User: The target is the HicB-like antitoxin of toxin-antitoxin system domain-containing protein from Lactobacillales.

Target sequence: MVIYYAVFNFAEDGINVVFPDLDNAATFGENMHEALYMAKDLLAGWLINAEDEKEAFPVPSDHLSIPVAPEDLLIPIEIDLAFYRKKFNSKPIKKTLTIPSYLNDLGNEAKINFSATLTEALKEKLEV

Starting minibinder: MEESKKKLIKILKKLGIDEESIEELVEILEEIVKAKNIKEQIKALKKFYYAFKDALEEKGDPPDVRLDVMFMKDKLHIFVEGNGFKIKLSEDE

Computed backbone of the complex, before any changes:
Amino acid sequence: MVIYYAVFNFAEDGINVVFPDLDNAATFGENMHEALYMAKDLLAGWLINAEDEKEAFPVPSDHLSIPVAPEDLLIPIEIDLAFYRKKFNSKPIKKTLTIPSYLNDLGNEAKINFSATLTEALKEKLEV
Amino acid sequence: MEESKKKLIKILKKLGIDEESIEELVEILEEIVKAKNIKEQIKALKKFYYAFKDALEEKGDPPDVRLDVMFMKDKLHIFVEGNGFKIKLSEDE
């Protein structure tokens, strides 16, 4: 687990995200949920790249060391780097499954994307 | 840079986005690369993000994808993530 502070700057068109300790690496999200998602992805991508280039991780600043404007939020972003390395290297696979025929028929009639539905359900169950 | 543009164009065509929208997105990509400070970088990232969403809505049958855009280590990182795939579009690897 690693933690770095991000500065969340609230604008009309969304939330800007900057990591001062990551050489001002930046992203944004349309809302808080998206901003947190993107912050975690950016932190993970930055640190994984540093690991792959055999570079040392930046020393995380504490909250007192990071200047923030009065309207900004300083948000600690914590990630499991091993999980993100697996997530980033993941490739789609085929899995043969059996489902009740009535659900198959109804799903086809409704033009359901079975793979997307399974993926979403798995993400919810695994809390990922 | 030229490899990033080629990759972007290929993916956008696969998503069914029209040529005019593709040209606009490529121009915005160049703005992001030229950004001189964090404020300009974020402004350009947002411009790209919303232009991409507008282009998807225009096609009338948008795929279920998300666009992840970030700037780190003086490079733009763009990912298109859909059901069962995540594709990196940006920068030299």

Expert: All structures and outcomes here are model predictions, untested by experiment.

User: The first variant pairs K46→I with Y50→E in the binder's third helix. K46 forms a salt bridge with target D13, hydrogen-bonds to N16 and lies against F28. Y50 bonds to the D13 backbone and contacts F28 and E30. What happens?

Expert: Predicted binding is far weaker, and the starting design remains the reference. No reliable pose emerges. Losing the lysine's charge and placing glutamate near two target acids could both hurt, but their effects cannot be separated.

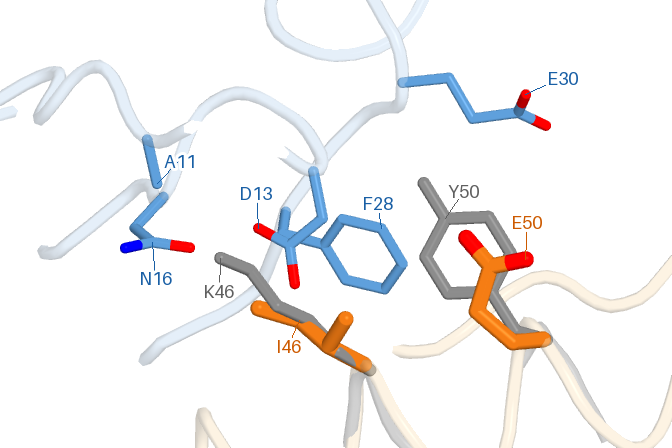
K46→I and Y50→E laid onto the earlier pose, with old side chains gray, new ones orange and target A11, D13, N16, F28 and E30 blue. Only one of the repeated predictions is pictured each time, with dashes for its possible hydrogen bonds; the text follows the consensus of the predictions, so the two can differ.

User: What about D68→K in the binder's first strand? The aspartate touches target M38 and sits near the similarly charged D41.

Expert: Computed binding is about the same, so D68 stays. The lysine gains a salt bridge to target D41 and a hydrogen bond to Y37, while binder K86 loses its own bridge to D41.

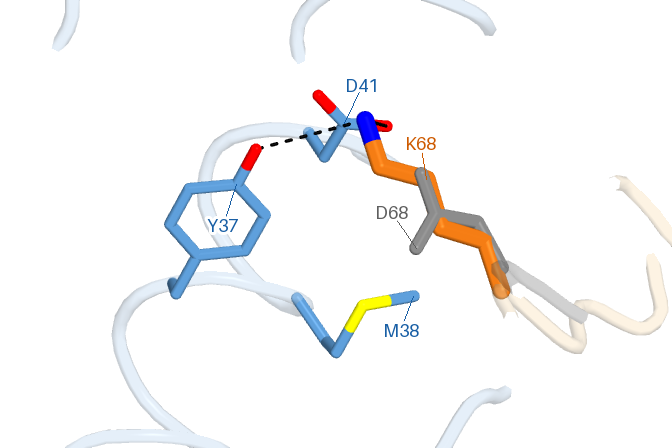
D68→K with target Y37, M38 and D41.

User: Next come L45→M and M70→F. Binder L45, in the third helix, only grazes target A26 and F28, while M70, in the first strand, rests on target D41 and L42.

Expert: The pair is predicted to improve binding and becomes the reference. M45 packs against target A26 and F28, F70 adds target M38, and binder M72 now reaches N49. Fuller nonpolar packing probably helps, though neither substitution can be credited alone.

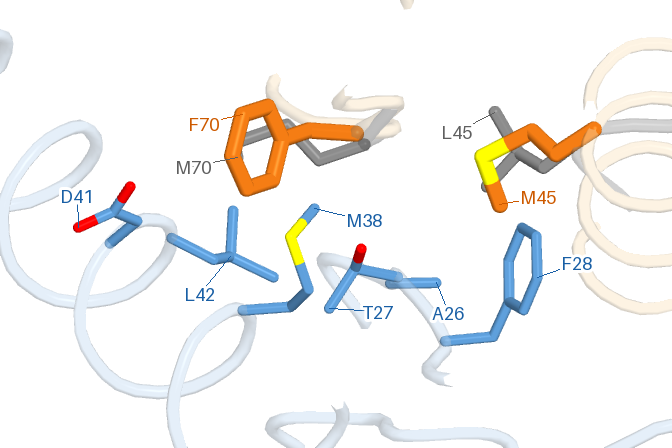
M70→F and L45→M with target A26, T27, F28, M38, D41 and L42.

User: How about Y50→F with D68→N? The tyrosine bonds to the target's D13 backbone and touches E30, and the aspartate lies on M38 near D41.

Expert: Computed binding goes down, and both are dropped. F50 still touches target E30 but has no hydroxyl for the backbone bond. N68 bonds to target T27, yet the pose shifts and binder K73 lets go of N49. The missing hydroxyl is a plausible cause, though not an isolated one.

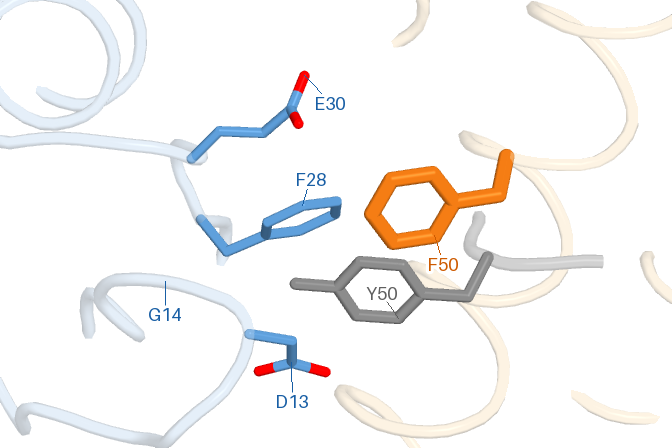
Y50→F with target D13, G14, F28 and E30.

User: Binder M72, in the first strand, nestles against target L42, G45, W46 and N49. What does M72→L do?

Expert: It is predicted to destabilize the complex, so methionine stays. Leucine touches target W46, N49 and A50, but no longer L42 or G45. The binder shifts, and its Y50 loses the D13 backbone bond. A branched side chain may fit this helical surface less well than flexible methionine.

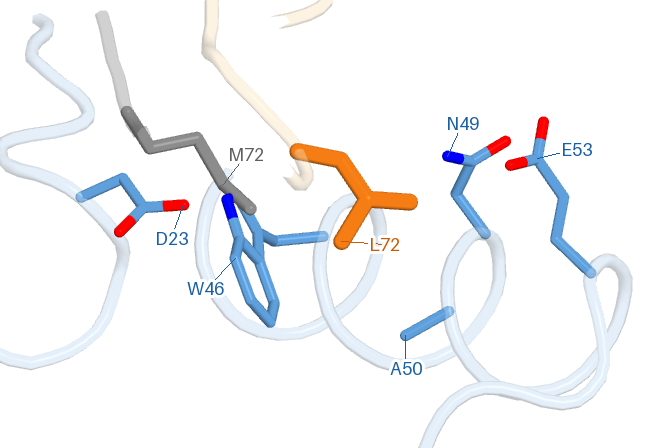
M72→L with target D23, W46, N49, A50 and E53, the old binder laid onto the new pose.

User: And M72→N at that same patch, combined with K53→N? K53, in the third helix, forms a salt bridge with target E30.

Expert: Predicted binding is much weaker, and the reference stands. N53 finds no lasting partner, and N72 retains only target W46. The pose moves, breaking binder V69's backbone bond to T27. Lost charge pairing and lost nonpolar packing may both contribute.

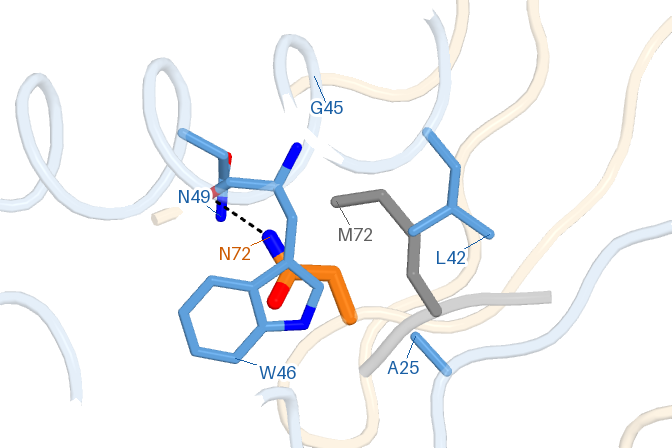
M72→N with target A25, L42, G45, W46 and N49.

User: Another variant joins M72→E to R66→P. R66, also in the first strand, pairs with target E34 and leans on Y37.

Expert: Computed binding falls sharply, with no dependable pose, so neither is kept. Proline removes the positive charge and may distort the strand, while glutamate brings a charge to a largely nonpolar patch. Either could be responsible.

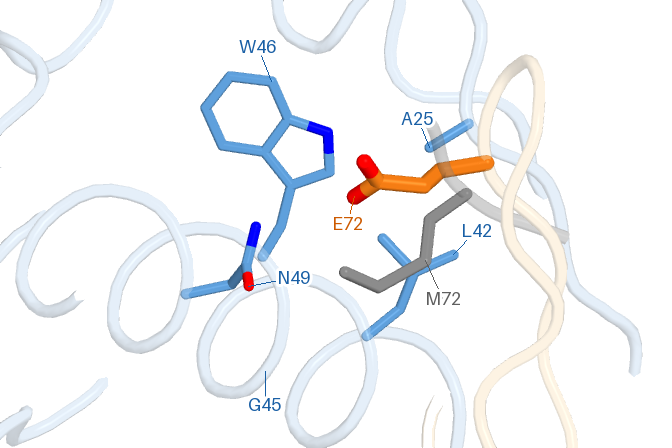
M72→E with target A25, L42, G45, W46 and N49.

User: What does K46→N do by itself, at the lysine contacting target D13, N16 and F28?

Expert: It is predicted to impair binding severely and is discarded. The binder has no well-defined placement. This isolates K46 as important, probably because it supplies both a positive charge for target D13 and a long chain to lie along F28.

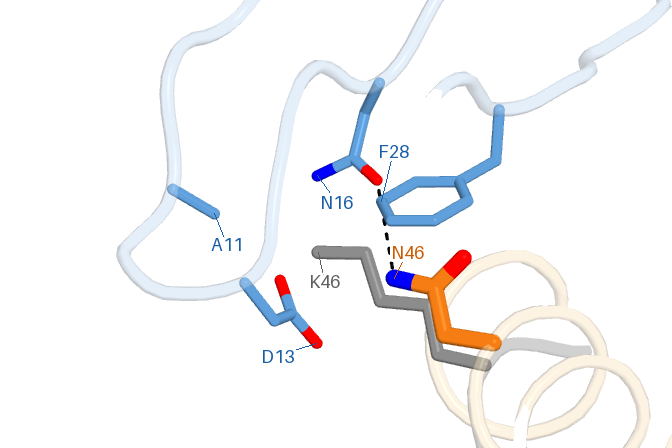
K46→N with target A11, D13, N16 and F28.

User: Suppose that lysine changes by K46→Q, alongside I38→A? Binder I38, in the same helix, rests on target A26.

Expert: Predicted binding is again far weaker, without a trustworthy pose, and the reference is unchanged. Glutamine is longer than asparagine but still uncharged, which fits a need for the salt bridge. The smaller alanine may also cost packing, but its share is unknown.

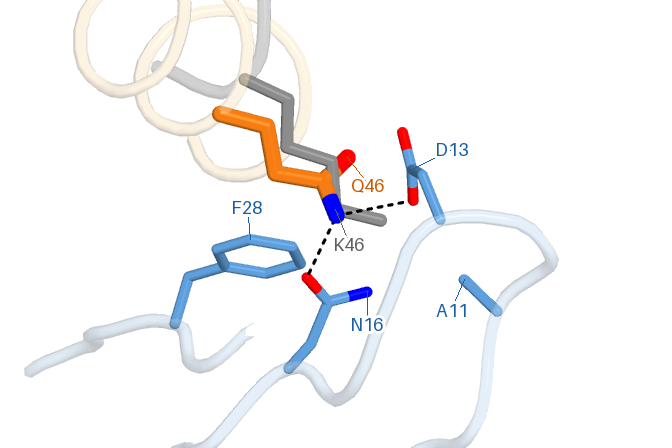
K46→Q with target A11, D13, N16 and F28.

User: Binder I42, also in the third helix, contacts target N16 and A26. How does I42→L fare?

Expert: Computed binding goes up, making this the new reference. Leucine keeps those contacts and adds target T27. Moving the branch farther from the backbone probably lets it settle better against the target's strands.

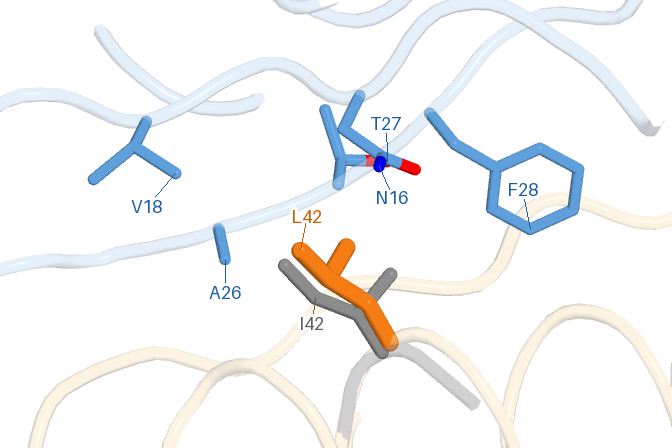
I42→L with target N16, V18, A26, T27 and F28.

User: What does D68→K do on this reference, where the aspartate still touches target M38 near D41?

Expert: Predicted binding is essentially unchanged, and D68 is retained. Lysine again bonds to target Y37 and bridges to D41, this time with no loss elsewhere. The contacts do not explain why that brings no gain.

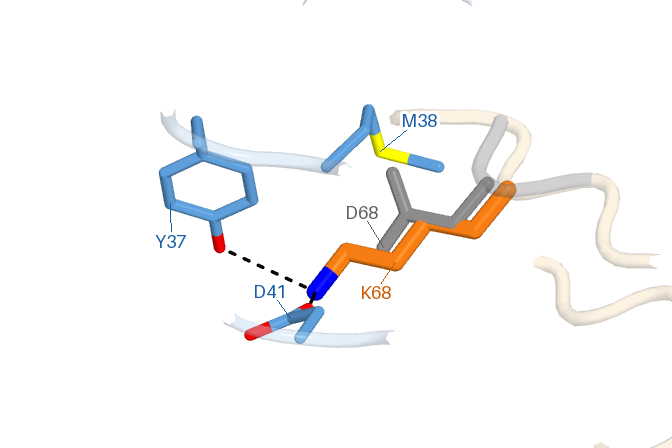
D68→K with target Y37, M38 and D41.

User: Binder F79, in the second strand, makes no consistent contact with the target. What about F79→R?

Expert: This is predicted to stabilize the complex and is carried forward. Arginine forms a salt bridge with target D41, and binder D68 no longer sits close to that acid. Both effects may help. Since lysine at 68 reaches the same partner without benefit, the placement of the charge seems to matter.

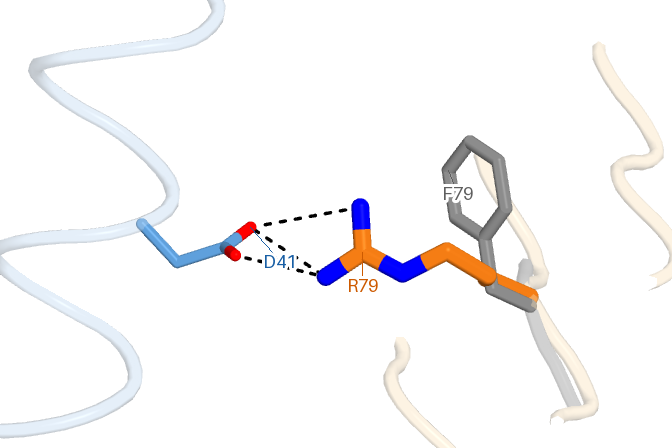
F79→R with target D41.

User: And K43→R in the third helix, where the lysine just brushes target D13?

Expert: Computed binding holds about level, so K43 stays. Arginine makes no persistent target contact, suggesting that this position is peripheral.

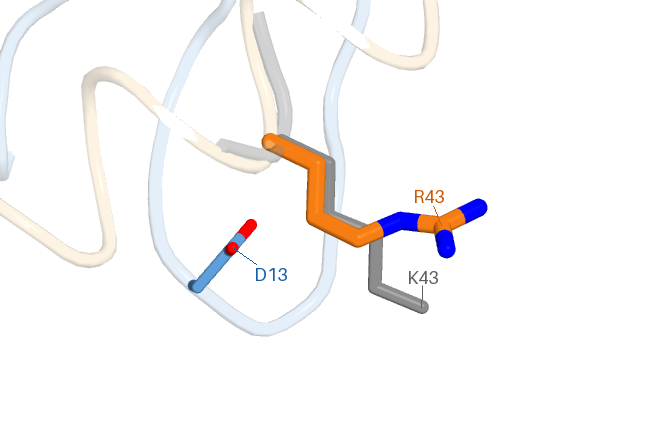
K43→R with target D13.

User: What about M72→I? The methionine currently lies against target L42, G45 and W46.

Expert: Predicted binding is weaker, and the reference keeps M72. Isoleucine touches target L42 and W46 but misses G45, and binder K73 loses its hydrogen bond to N49. As with leucine, being nonpolar seems insufficient. An unbranched chain may be better able to lie over the glycine.

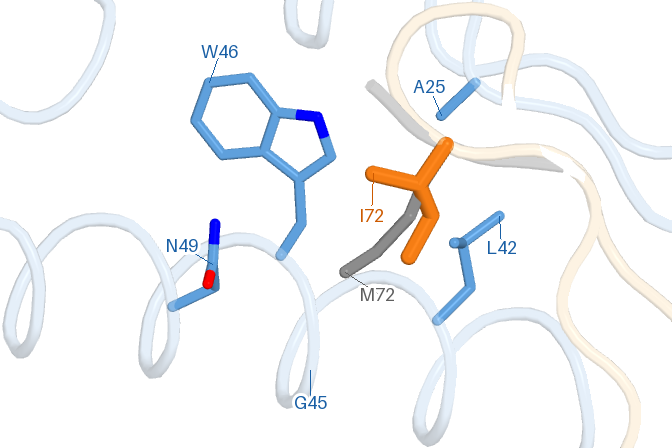
M72→I with target A25, L42, G45, W46 and N49.

User: How does Y50→Q turn out? The tyrosine contacts target D13 and E30 and bonds to the D13 backbone.

Expert: It is predicted to impair binding greatly and is set aside. The binder adopts a different pose, in which glutamine has no stable target contact. Together with the glutamate and phenylalanine variants, this suggests that the site favors both the ring and its hydroxyl.

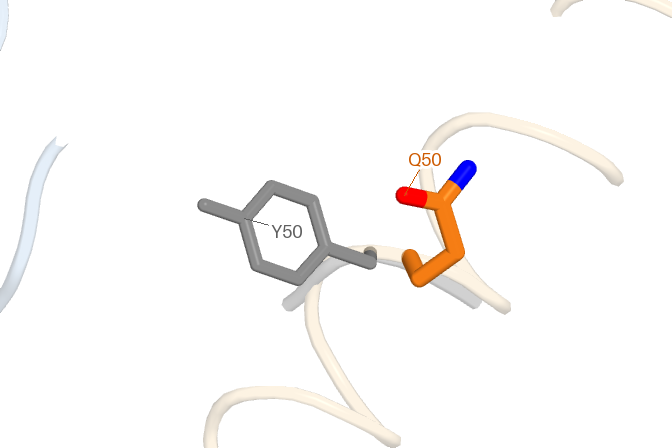
Y50→Q, the old binder laid onto the new pose, with no target residue near enough to be drawn.

User: Binder N83, in a loop, touches target A116. What does N83→L do?

Expert: It leaves computed binding much as it is, and N83 remains. Leucine touches the same alanine without gaining partners, so extra hydrophobicity appears to offer little here.

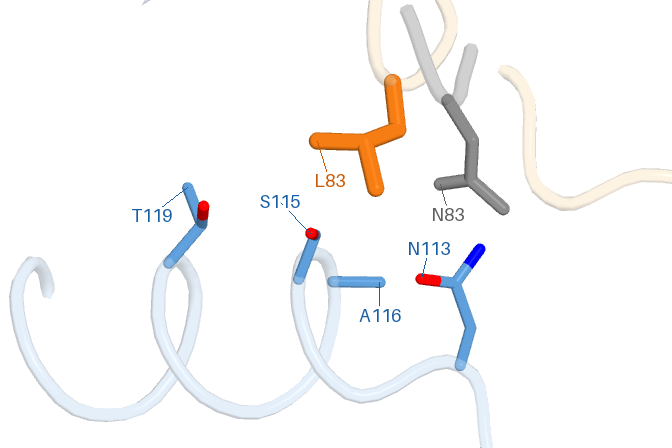
N83→L with target N113, S115, A116 and T119.

User: What about R66→V with V69→Q in the first strand? R66 engages target E34 and Y37, while V69 makes a backbone bond to T27 and packs against F28.

Expert: Computed binding drops steeply, and neither is adopted. V66 loses the salt bridge and scarcely reaches target Y37. Q69 keeps the backbone bond but gives up F28, and packing by binder Y50, F70 and M72 thins. Both substitutions remove contacts, so the cause may be shared.

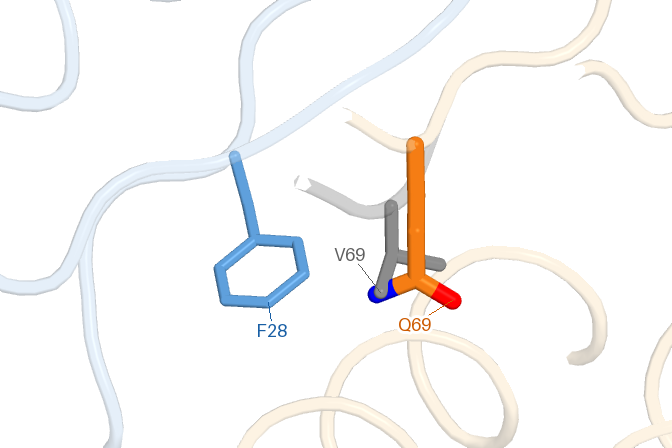
V69→Q with target F28.

User: Which design is best overall, and what does this target want?

Expert: The best carries I42→L, L45→M, M70→F and F79→R. Its predicted binding is far stronger than the starting design's, and its interface is modelled with confidence.

Final sequence: MEESKKKLIKILKKLGIDEESIEELVEILEEIVKAKNIKEQLKAMKKFYYAFKDALEEKGDPPDVRLDVFFMKDKLHIRVEGNGFKIKLSEDE

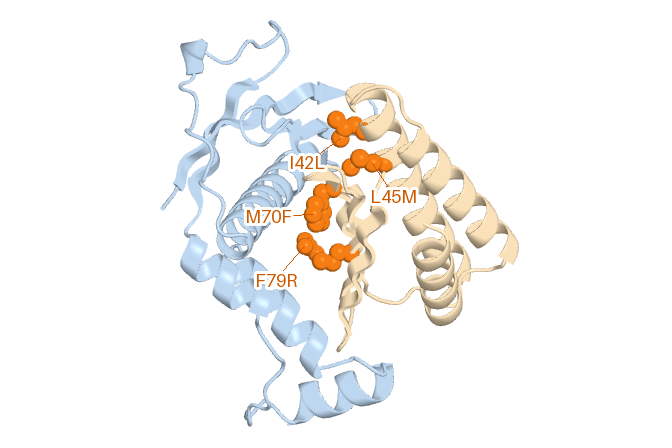
The whole final complex, with the target pale blue, the binder pale orange and side chains differing from the start as orange spheres.

The predictions favor a binder helix and strand working together. On the helix, they favor nonpolar I38, L42 and M45 against the target's strands around A26 to F28, lysine at 46 for target D13 and N16, and tyrosine at 50 for the D13 backbone. Binder Y49 and K53 engage target E30, though neither is varied alone.

On the strand, binder V69 and F71 make backbone bonds to target T27 and A26. The predictions favor bulky F70, assessed only together with M45, and unbranched M72 against the target helix bearing L42, G45 and W46. Nearby, binder K73 engages target N49 and E55. Arginine is favored at binder 79 for target D41, and probably at 66 for E34.

They argue against removing the charge at binder 46, replacing Y50, or putting branched or polar side chains at 72. The single substitutions tried at 43, 68 and 83 make little predicted difference, even where a new salt bridge appears.